# Substitutions in a minibinder against a Dictyobacter 5'-3' exonuclease

The target is a 5'-3' exonuclease from Dictyobacter.

Target sequence: MPPLVIVDGHNLLFRAAFGFPTPIKSRSGQDRTATFGFFAIARKAAMGIGEAEWVVFFDGAQGTATRLAEDATYKAQRVLKDPTIFDAMPDIKAGLDLLQIRWLELPTTEADDLISTLVGVEAEQGRQIYIMSMDKDFYQLVNPTTVILNTARKREQWIISHEDILAQYGVLPAQWCDFRALTGDPSDNIQGITGIGPRTAARLLADGMMLEELVDSGRLSGTIEKKVIAGWEKVLQNRHLLRMRLITDAQLANLTTGKITNWLPAQTILSQLNLWE

Starting binder sequence: MFEDLKEIFSDPKASKIVIKQIAYLAPQGLLGDFKLVKQEVEDDDEDPFLSDYTYTYENGNEKIVFKKKDTKITLTAYEDGKEVAKKEVYLG

Here is the predicted structure of the unmutated complex.
């Protein structure tokens, strides 16, 4: 079986939308930046990692479209205009279909749960897996046969293995949700324990420690102990929200084909879809 | 528009997707009566998708600065040369 690349589709869409300082326009002046960038970034990644099968997961449209519309209905509506970032989605899906690249979007399901489920199924068979995303929440899925592919980094740093996570953060992938539950992430609106940063959290979780054992471990003292105990319910809730779920869906069972994916040049795809006019 | 942008940038609970959408509109020239007055680009020699850039938009005494550096987007509002609001969001 060739390696499998699993793409966090909306993550790639956002990266593509901001990928060029100057928008890419069709001959008639229509914006094509996100569509072009999506395929160009994927092709560059494919050329860098070699032969693989590729699949793409998107977040359910009800969640993302509804959230943007709800926020736009109060103050943001005055500054938001056509087009939206998501206007590129039909063209991207048409391009994936043109290339016979499998993709899945379930209306009420986030892509991260679909990715987690497919990783579990394919990793059990010993398959090599790349998770293509900039989102560090996927570090929880890394294992000996599963790595992160982040091409928003320099080429020599694209691959993030369990060894890289341990070296950088001092924790194992299996501890990732426990680690983030303690530290929080202001950019993701997850509030951790005040005063516990990455170095403190790594020390508390050293040697494979998990939250279940931490409070009675003897590792907590002084002000940190008081803060952890006071915020314990919040930490456990944070971890629950961070953990990706396994779902059952018949469409996942038939998604992979074992065929090597061939990414055509982005300009070729757009031309064949009549998007250059 | 400037007052709405200023309020949105100052709100710690502002939705990240709304901030990204506003940031998406800037390169499109879709920020109402604001005009692009300065564009600074630091190209990456090997990968154009790694370029950093800063756009400056003005409307009278009002200014919006859009900056993309690595995976961070920063939107800053100025009034009469003074920073009055700022918002950051990450693509990942």
């Amino acid at each position: 079986m060739p390696p499998l690349v699993i793409v966090d589709g909306h993550n790639l869409l956002f990266r593509a939308a901001f990928g060029f300082p100057t928008p890419i326009k069709s001959r008639s002046g229509q914006d094509r930046t996100a569509t072009f960038g999506f395929f160009a970034i994927a092709r560059k990644a494919a050329m860098g990692i070699g032969e693989a099968e590729w699949v793409v997961f998107f977040d359910g449209a009800q969640g993302t479209a509804t959230r943007l519309a709800e926020d736009a209905t109060y103050k943001a509506q005055r500054v938001l205009k056509d087009p939206t970032i998501f206007d590129a989605m039909p063209d991207i899906k048409a391009g994936l279909d043109l290339l016979q690249i499998r993709w899945l979007e379930l209306p009420t399901t986030e892509a991260d749960d679909l990715i987690s489920t497919l990783v579990g199924v394919e990793a059990e068979q010993g398959r090599q897996i790349y998770i293509m995303s900039m989102d560090k929440d996927f570090y929880q899925l890394v294992n000996p046969t599963t790595v992160i592919l982040n091409t928003a980094r320099k080429r020599e740093q694209w691959i993030i293995s369990h060894e890289d996570i341990l070296a950088q953060y001092g924790v194992l992938p299996a501890q990732w949700c426990d680690f983030r539950a303690l530290t929080g992430d202001p950019s993701d609106n997850i509030q951790g324990i005040t005063g516990i940063g990455p170095r403190t959290a790594a020390r508390l979780l050293a040697d494979g420690m998990m939250l279940e054992e931490l409070v009675d471990s003897g590792r907590l003292s002084g002000t940190i102990e008081k803060k952890v105990i006071a915020g314990w319910e919040k930490v456990l809730q944070n971890r629950h929200l961070l953990r990706m779920r396994l779902i059952t869906d018949a469409q996942l069972a038939n998604l992979t084909t074992g065929k090597i994916t061939n990414w055509l040049p982005a300009q070729t795809i757009l031309s064949q879809l009549n998007l250059w006019e | 528009m400037f007052e709405d942008l200023k309020e949105i940038f100052s709100d710690p609970k502002a939705s990240k997707i709304v901030i990204k959408q506003i940031a998406y509109l800037a390169p499109q020239g879709l920020l109402g009566d604001f005009k692009l007055v300065k564009q600074e680009v630091e190209d990456d020699d090997e990968d154009p998708f790694l370029s950093d850039y800063t756009y400056t938009y003005e409307n009278g005494n009002e200014k919006i600065v859009f900056k993309k550096k690595d995976t961070k987007i920063t939107l800053t509002a100025y009034e009469d040369g003074k920073e009055v609001a700022k918002k950051e969001v990450y693509l990942g």

All structures and changes in binding described here are computed predictions, not measurements.

1. F49T is superior to the starting design by the score and becomes the reference, the design against which the next variant is compared. In a binder loop, F49 lies against target G19, F20, G37, A40 and I41. Threonine gives up G37 and A40 but keeps the rest and hydrogen bonds to target R15. Binder L91 also gains a backbone hydrogen bond to target N11. A small polar side chain probably suits this site because an arginine borders its nonpolar surface.

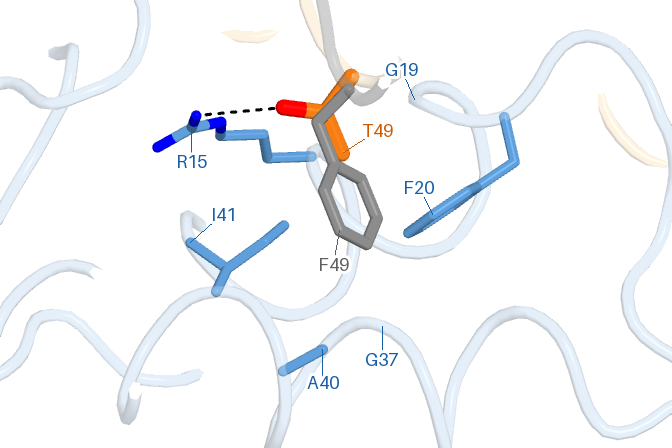
F49T beside target R15, G19, F20 and I41, with the old side chain in gray, the new one in orange and target residues in blue. Here and below, any dashes link polar atoms that lie close in one sampled model; the text counts only contacts that most of the models share.

2. Y53R is expected to be a much weaker binder, and the reference stands. Y53, on the binder's second strand, hydrogen bonds to the backbone of target F18 and rests against P21. Arginine retains these contacts and adds a bond to the backbone of target F20. However, binder S51 loses target P21, and binder Q21 loses target L68 and P83. The added bond may be poor compensation for replacing a rigid ring with a flexible, charged chain on a nonpolar surface.

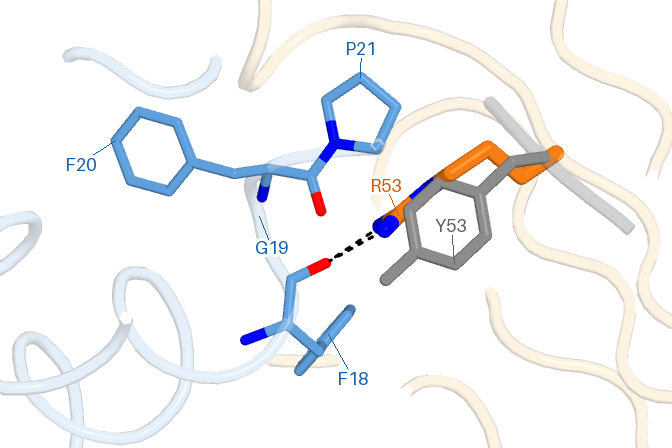
Y53R with target F18, G19, F20 and P21.

3. D44L is far inferior by the score and is not retained. In the reference, binder loop residue D44 forms a salt bridge with target K154. The variant cannot be placed reliably on the target, so its contacts are unknown. Removing a charge pair and exposing a hydrophobic side chain in an acidic loop is a plausible cause.

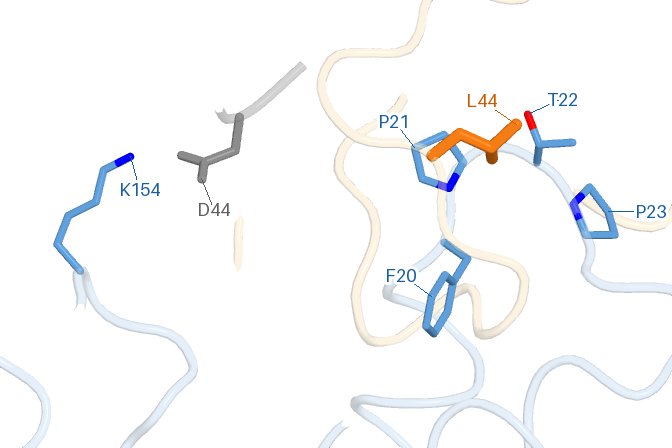
D44L, superimposed on the reference pose, near target P21, T22, P23 and K154.

4. L25Y is expected to hurt binding severely, so leucine stays. L25, in the binder's second helix, only grazes target V79 and P83. The modelled placement of the tyrosine variant is too uncertain to interpret. The larger ring may not fit beside this stretch of the target, although no contacts are available to confirm that.

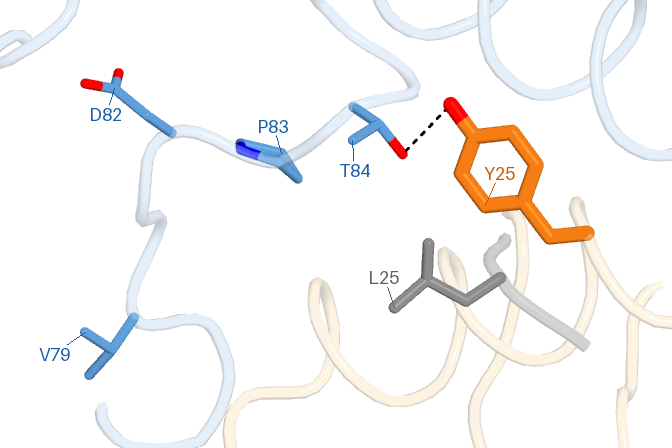
L25Y and target residues V79, D82, P83 and T84.

5. K20L is expected to be a much stronger binder, making F49T+K20L the reference. K20, in the second helix, touches target F14, whereas leucine touches both F14 and F18. Elsewhere, binder V18 gains target L80 and binder Q39 hydrogen bonds to the backbone of target P21, while binder K16 loses its bond to target S187. The likely benefit is that a nonpolar side chain covers the aromatic patch without the cost of partly burying a charge.

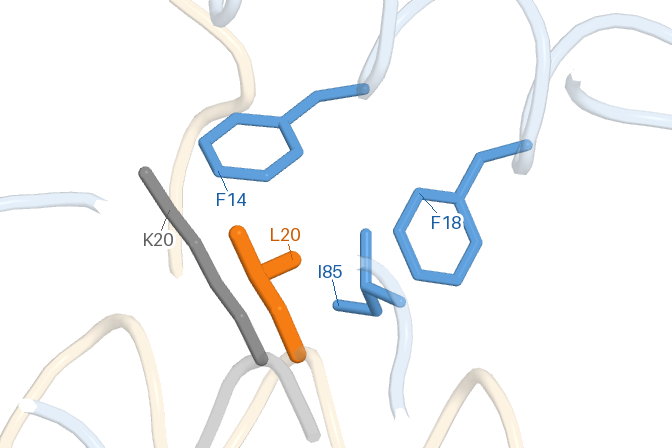
K20L alongside target F14, F18 and I85.

6. I8W is inferior by the score, and the reference is unchanged. I8, in the first helix, contacts target A76. Tryptophan meets target V79 instead, while binder D4 and L5 lose their contact with V79 and binder V18 parts from target D71. This suggests that the bulky indole disturbs the seating of the binder's helices.

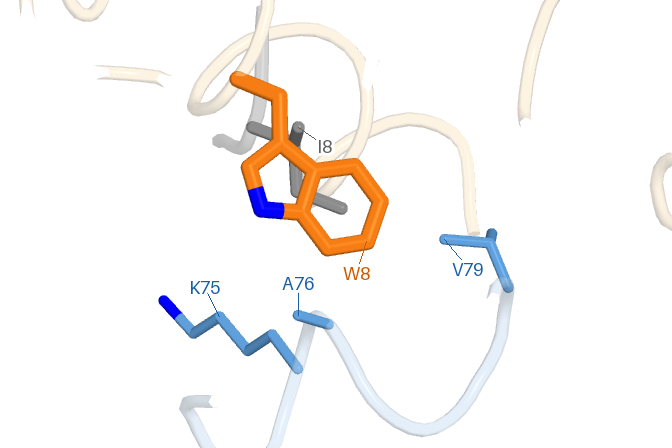
I8W with target K75, A76 and V79.

7. T49I is expected to hurt, and threonine is kept. Isoleucine occupies the same loop site against target G19, F20 and I41, but its side chain cannot hydrogen bond to R15. Bonds from binder Q39 to target P21 and from the binder E46 backbone to target K44 also disappear. Since both phenylalanine and isoleucine rank below threonine, the hydroxyl appears to be worth more here than extra nonpolar surface.

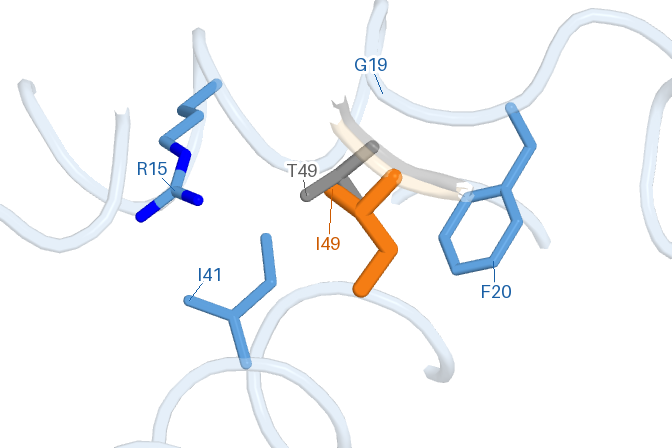
T49I among target R15, G19, F20 and I41.

8. Q21N is about level with the reference by the score and is not adopted. From the second helix, Q21 touches target L68, L80 and T84 and hydrogen bonds to the backbone of K81, P83 and I85. The shorter asparagine touches target L80 and I85 and keeps only the bond to I85. Gains nearby, including a hydrogen bond from binder Y24 to target D31, may offset the lost reach.

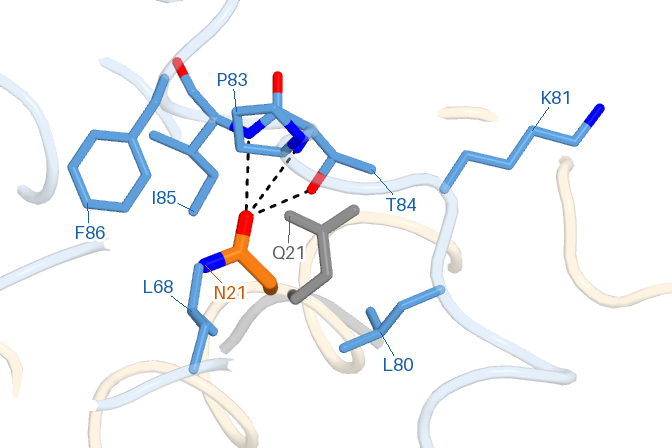
Q21N with target L68, L80, K81, P83, T84 and I85.

9. M1E gives what is expected to be a weaker binder, so methionine remains. At the binder's N terminus, M1 lies against target V79. Glutamate exchanges that contact for a salt bridge with target R78, and the bond from binder Q39 to target P21 is lost. A charge pair at a chain end probably yields little, because both partners can be well solvated when apart.

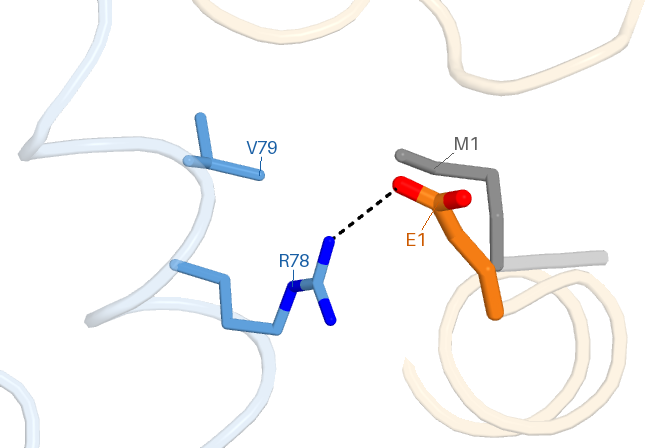
M1E next to target R78 and V79.

10. D47L is expected to hurt greatly and is set aside. Binder loop residue D47 forms salt bridges with target R15 and K44. Leucine still touches K44 but can pair with neither charge. Binder Q21 also loses target L68, and binder Q39 loses its bond to target P21. This basic patch appears to need a complementary charge, for which simple contact is no replacement.

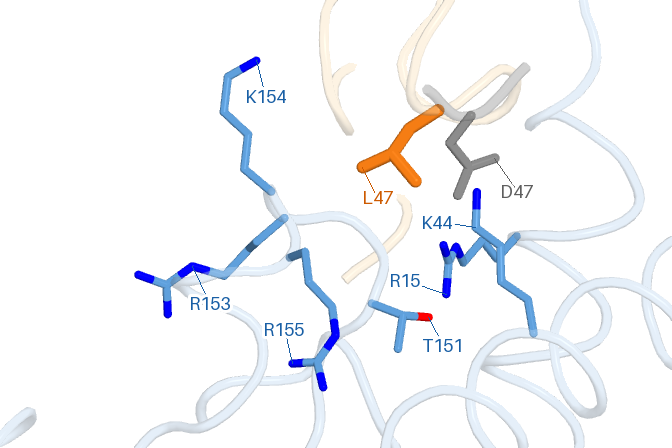
D47L with target R15, K44, R153, K154 and R155.

11. I8T leaves the score essentially unchanged, and the reference keeps isoleucine. This first-helix position trades its contact with target A76 for contact with T73 and a hydrogen bond to Q77. Binder M1, D4 and L5 all lose target V79, while binder V18 and Q21 gain target Y74. The changes seem to balance. Loss of the V79 contacts therefore does not by itself explain I8W, where bulk is the likelier difficulty.

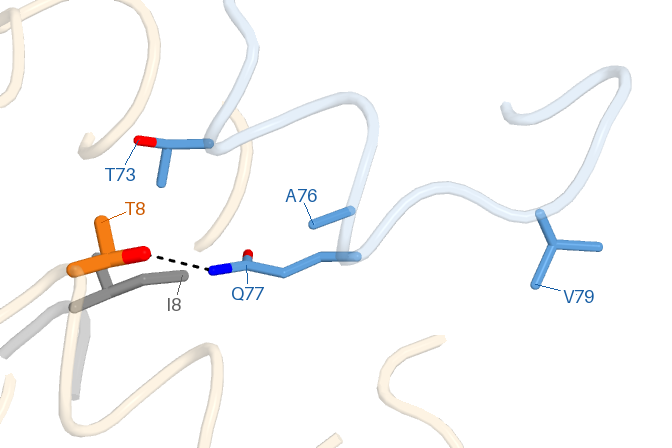
I8T near target T73, A76, Q77 and V79.

12. D4P is inferior to the reference by the score and is dropped. D4, in the first helix, forms a salt bridge with target R78 and touches V79, whereas proline touches only target Q77. Binder M1 and L5 also lose V79, and binder I8 loses target A76. Proline lacks the backbone NH used in helical hydrogen bonding, so distortion of the helix may matter more than any single lost contact.

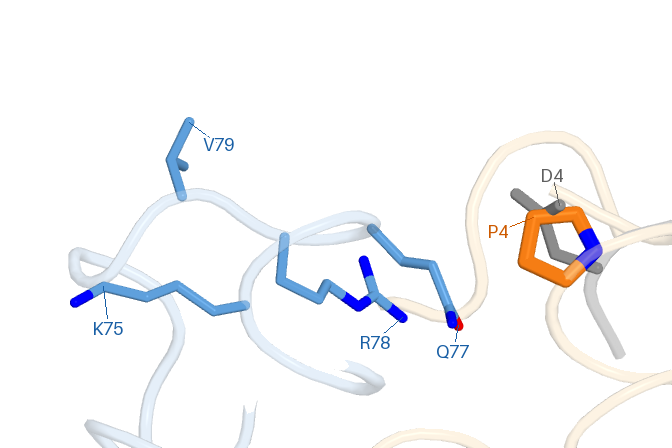
D4P with target K75, Q77, R78 and V79.

13. L30V is expected to be a weaker binder and is not carried forward. L30, in the loop after the second helix, rests on target P83. Valine loses that contact and only brushes target K81. It is probably too short to reach the proline ring.

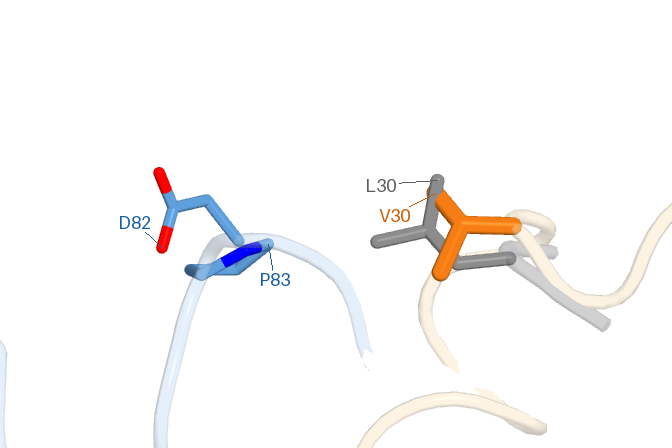
L30V beside target D82 and P83.

14. P27K is expected to help, and the reference becomes F49T+K20L+P27K. P27, late in the second helix, has no consistent contact with the target. Lysine hydrogen bonds to the backbone of target A17 and F20. In addition, binder Q39 bonds to target T22 and binder Y53 gains contact with target F20. The benefit plausibly comes from a long donor side chain reaching backbone carbonyls, although removing a proline from the helix may contribute.

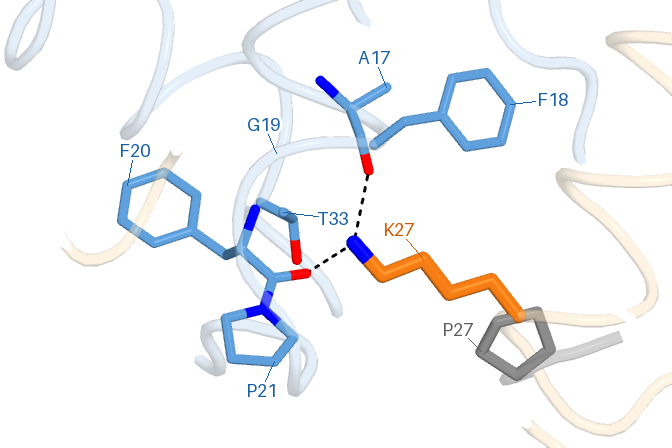
P27K with target A17, F18, G19, F20 and P21.

15. D45E is expected to make little difference, so aspartate stays. Binder loop residue D45 forms a salt bridge with target K154, while glutamate finds no stable partner on the target. Binder S15 also loses target D71, and binder Q39 loses its bond to target T22. The bridge may be dispensable because binder D44 still pairs with K154 and the loop keeps its net charge.

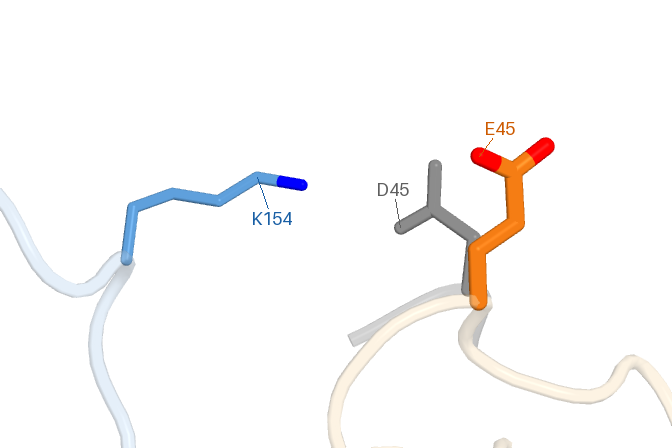
D45E and target K154.

16. I22N is comparable to the reference by the score and is not taken up. I22, in the second helix, makes only marginal contact with target L80, and asparagine makes none that persists. Binder Q28 gains a hydrogen bond to target D31, while binder M1 and L5 lose target V79 and binder D4 loses its bridge to target R78. Position 22 seems to contribute little directly, and the contacts do not clearly explain why the other losses are tolerated.

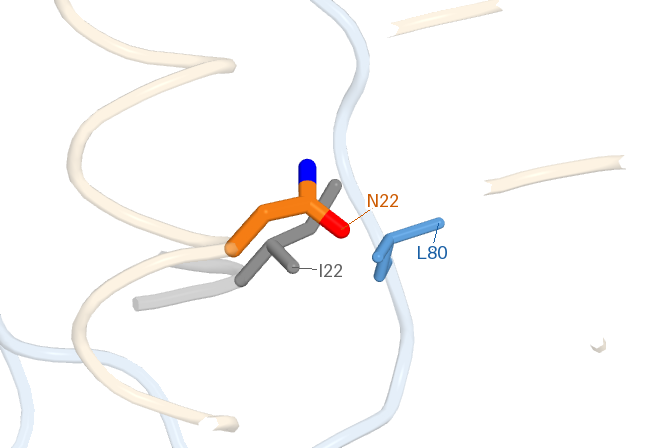
I22N near target L80.

The best design overall is F49T+K20L+P27K. It is far superior to the starting design by the score, and its interface is predicted with confidence.

Final binder sequence: MFEDLKEIFSDPKASKIVILQIAYLAKQGLLGDFKLVKQEVEDDDEDPTLSDYTYTYENGNEKIVFKKKDTKITLTAYEDGKEVAKKEVYLG

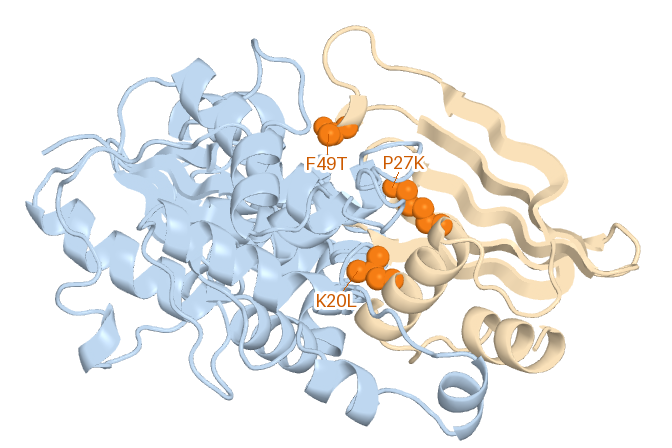
The whole final complex, with the target in pale blue, the binder in pale orange and the side chains changed by F49T+K20L+P27K as orange spheres.

The predictions favor a binder that covers the target's nonpolar F14, F18, F20 and P21 while hydrogen bonding to the polar groups around them. On the binder, this means a hydrophobic side chain such as leucine at 20, tyrosine at 53, a long donor such as lysine at 27, and a small hydroxyl-bearing residue at 49 to reach target R15. They also favor acidic residues at binder positions 44 and 47, facing target K154 and the R15/K44 patch respectively. Along target residues 79 to 85, the binder does well with methionine at 1, leucine at 30 and either glutamine or asparagine at 21.

The binder tolerates threonine at 8, asparagine at 22 and glutamate at 45, with no predicted gain. The largest predicted penalties come from replacing D44 or D47 with leucine, Y53 with arginine, or L25 with tyrosine. Tryptophan at 8, proline at 4, glutamate at 1, valine at 30 and larger nonpolar side chains at 49 are also disfavored. A new hydrogen bond or salt bridge does not assure a predicted gain when it displaces a well-placed nonpolar or aromatic side chain.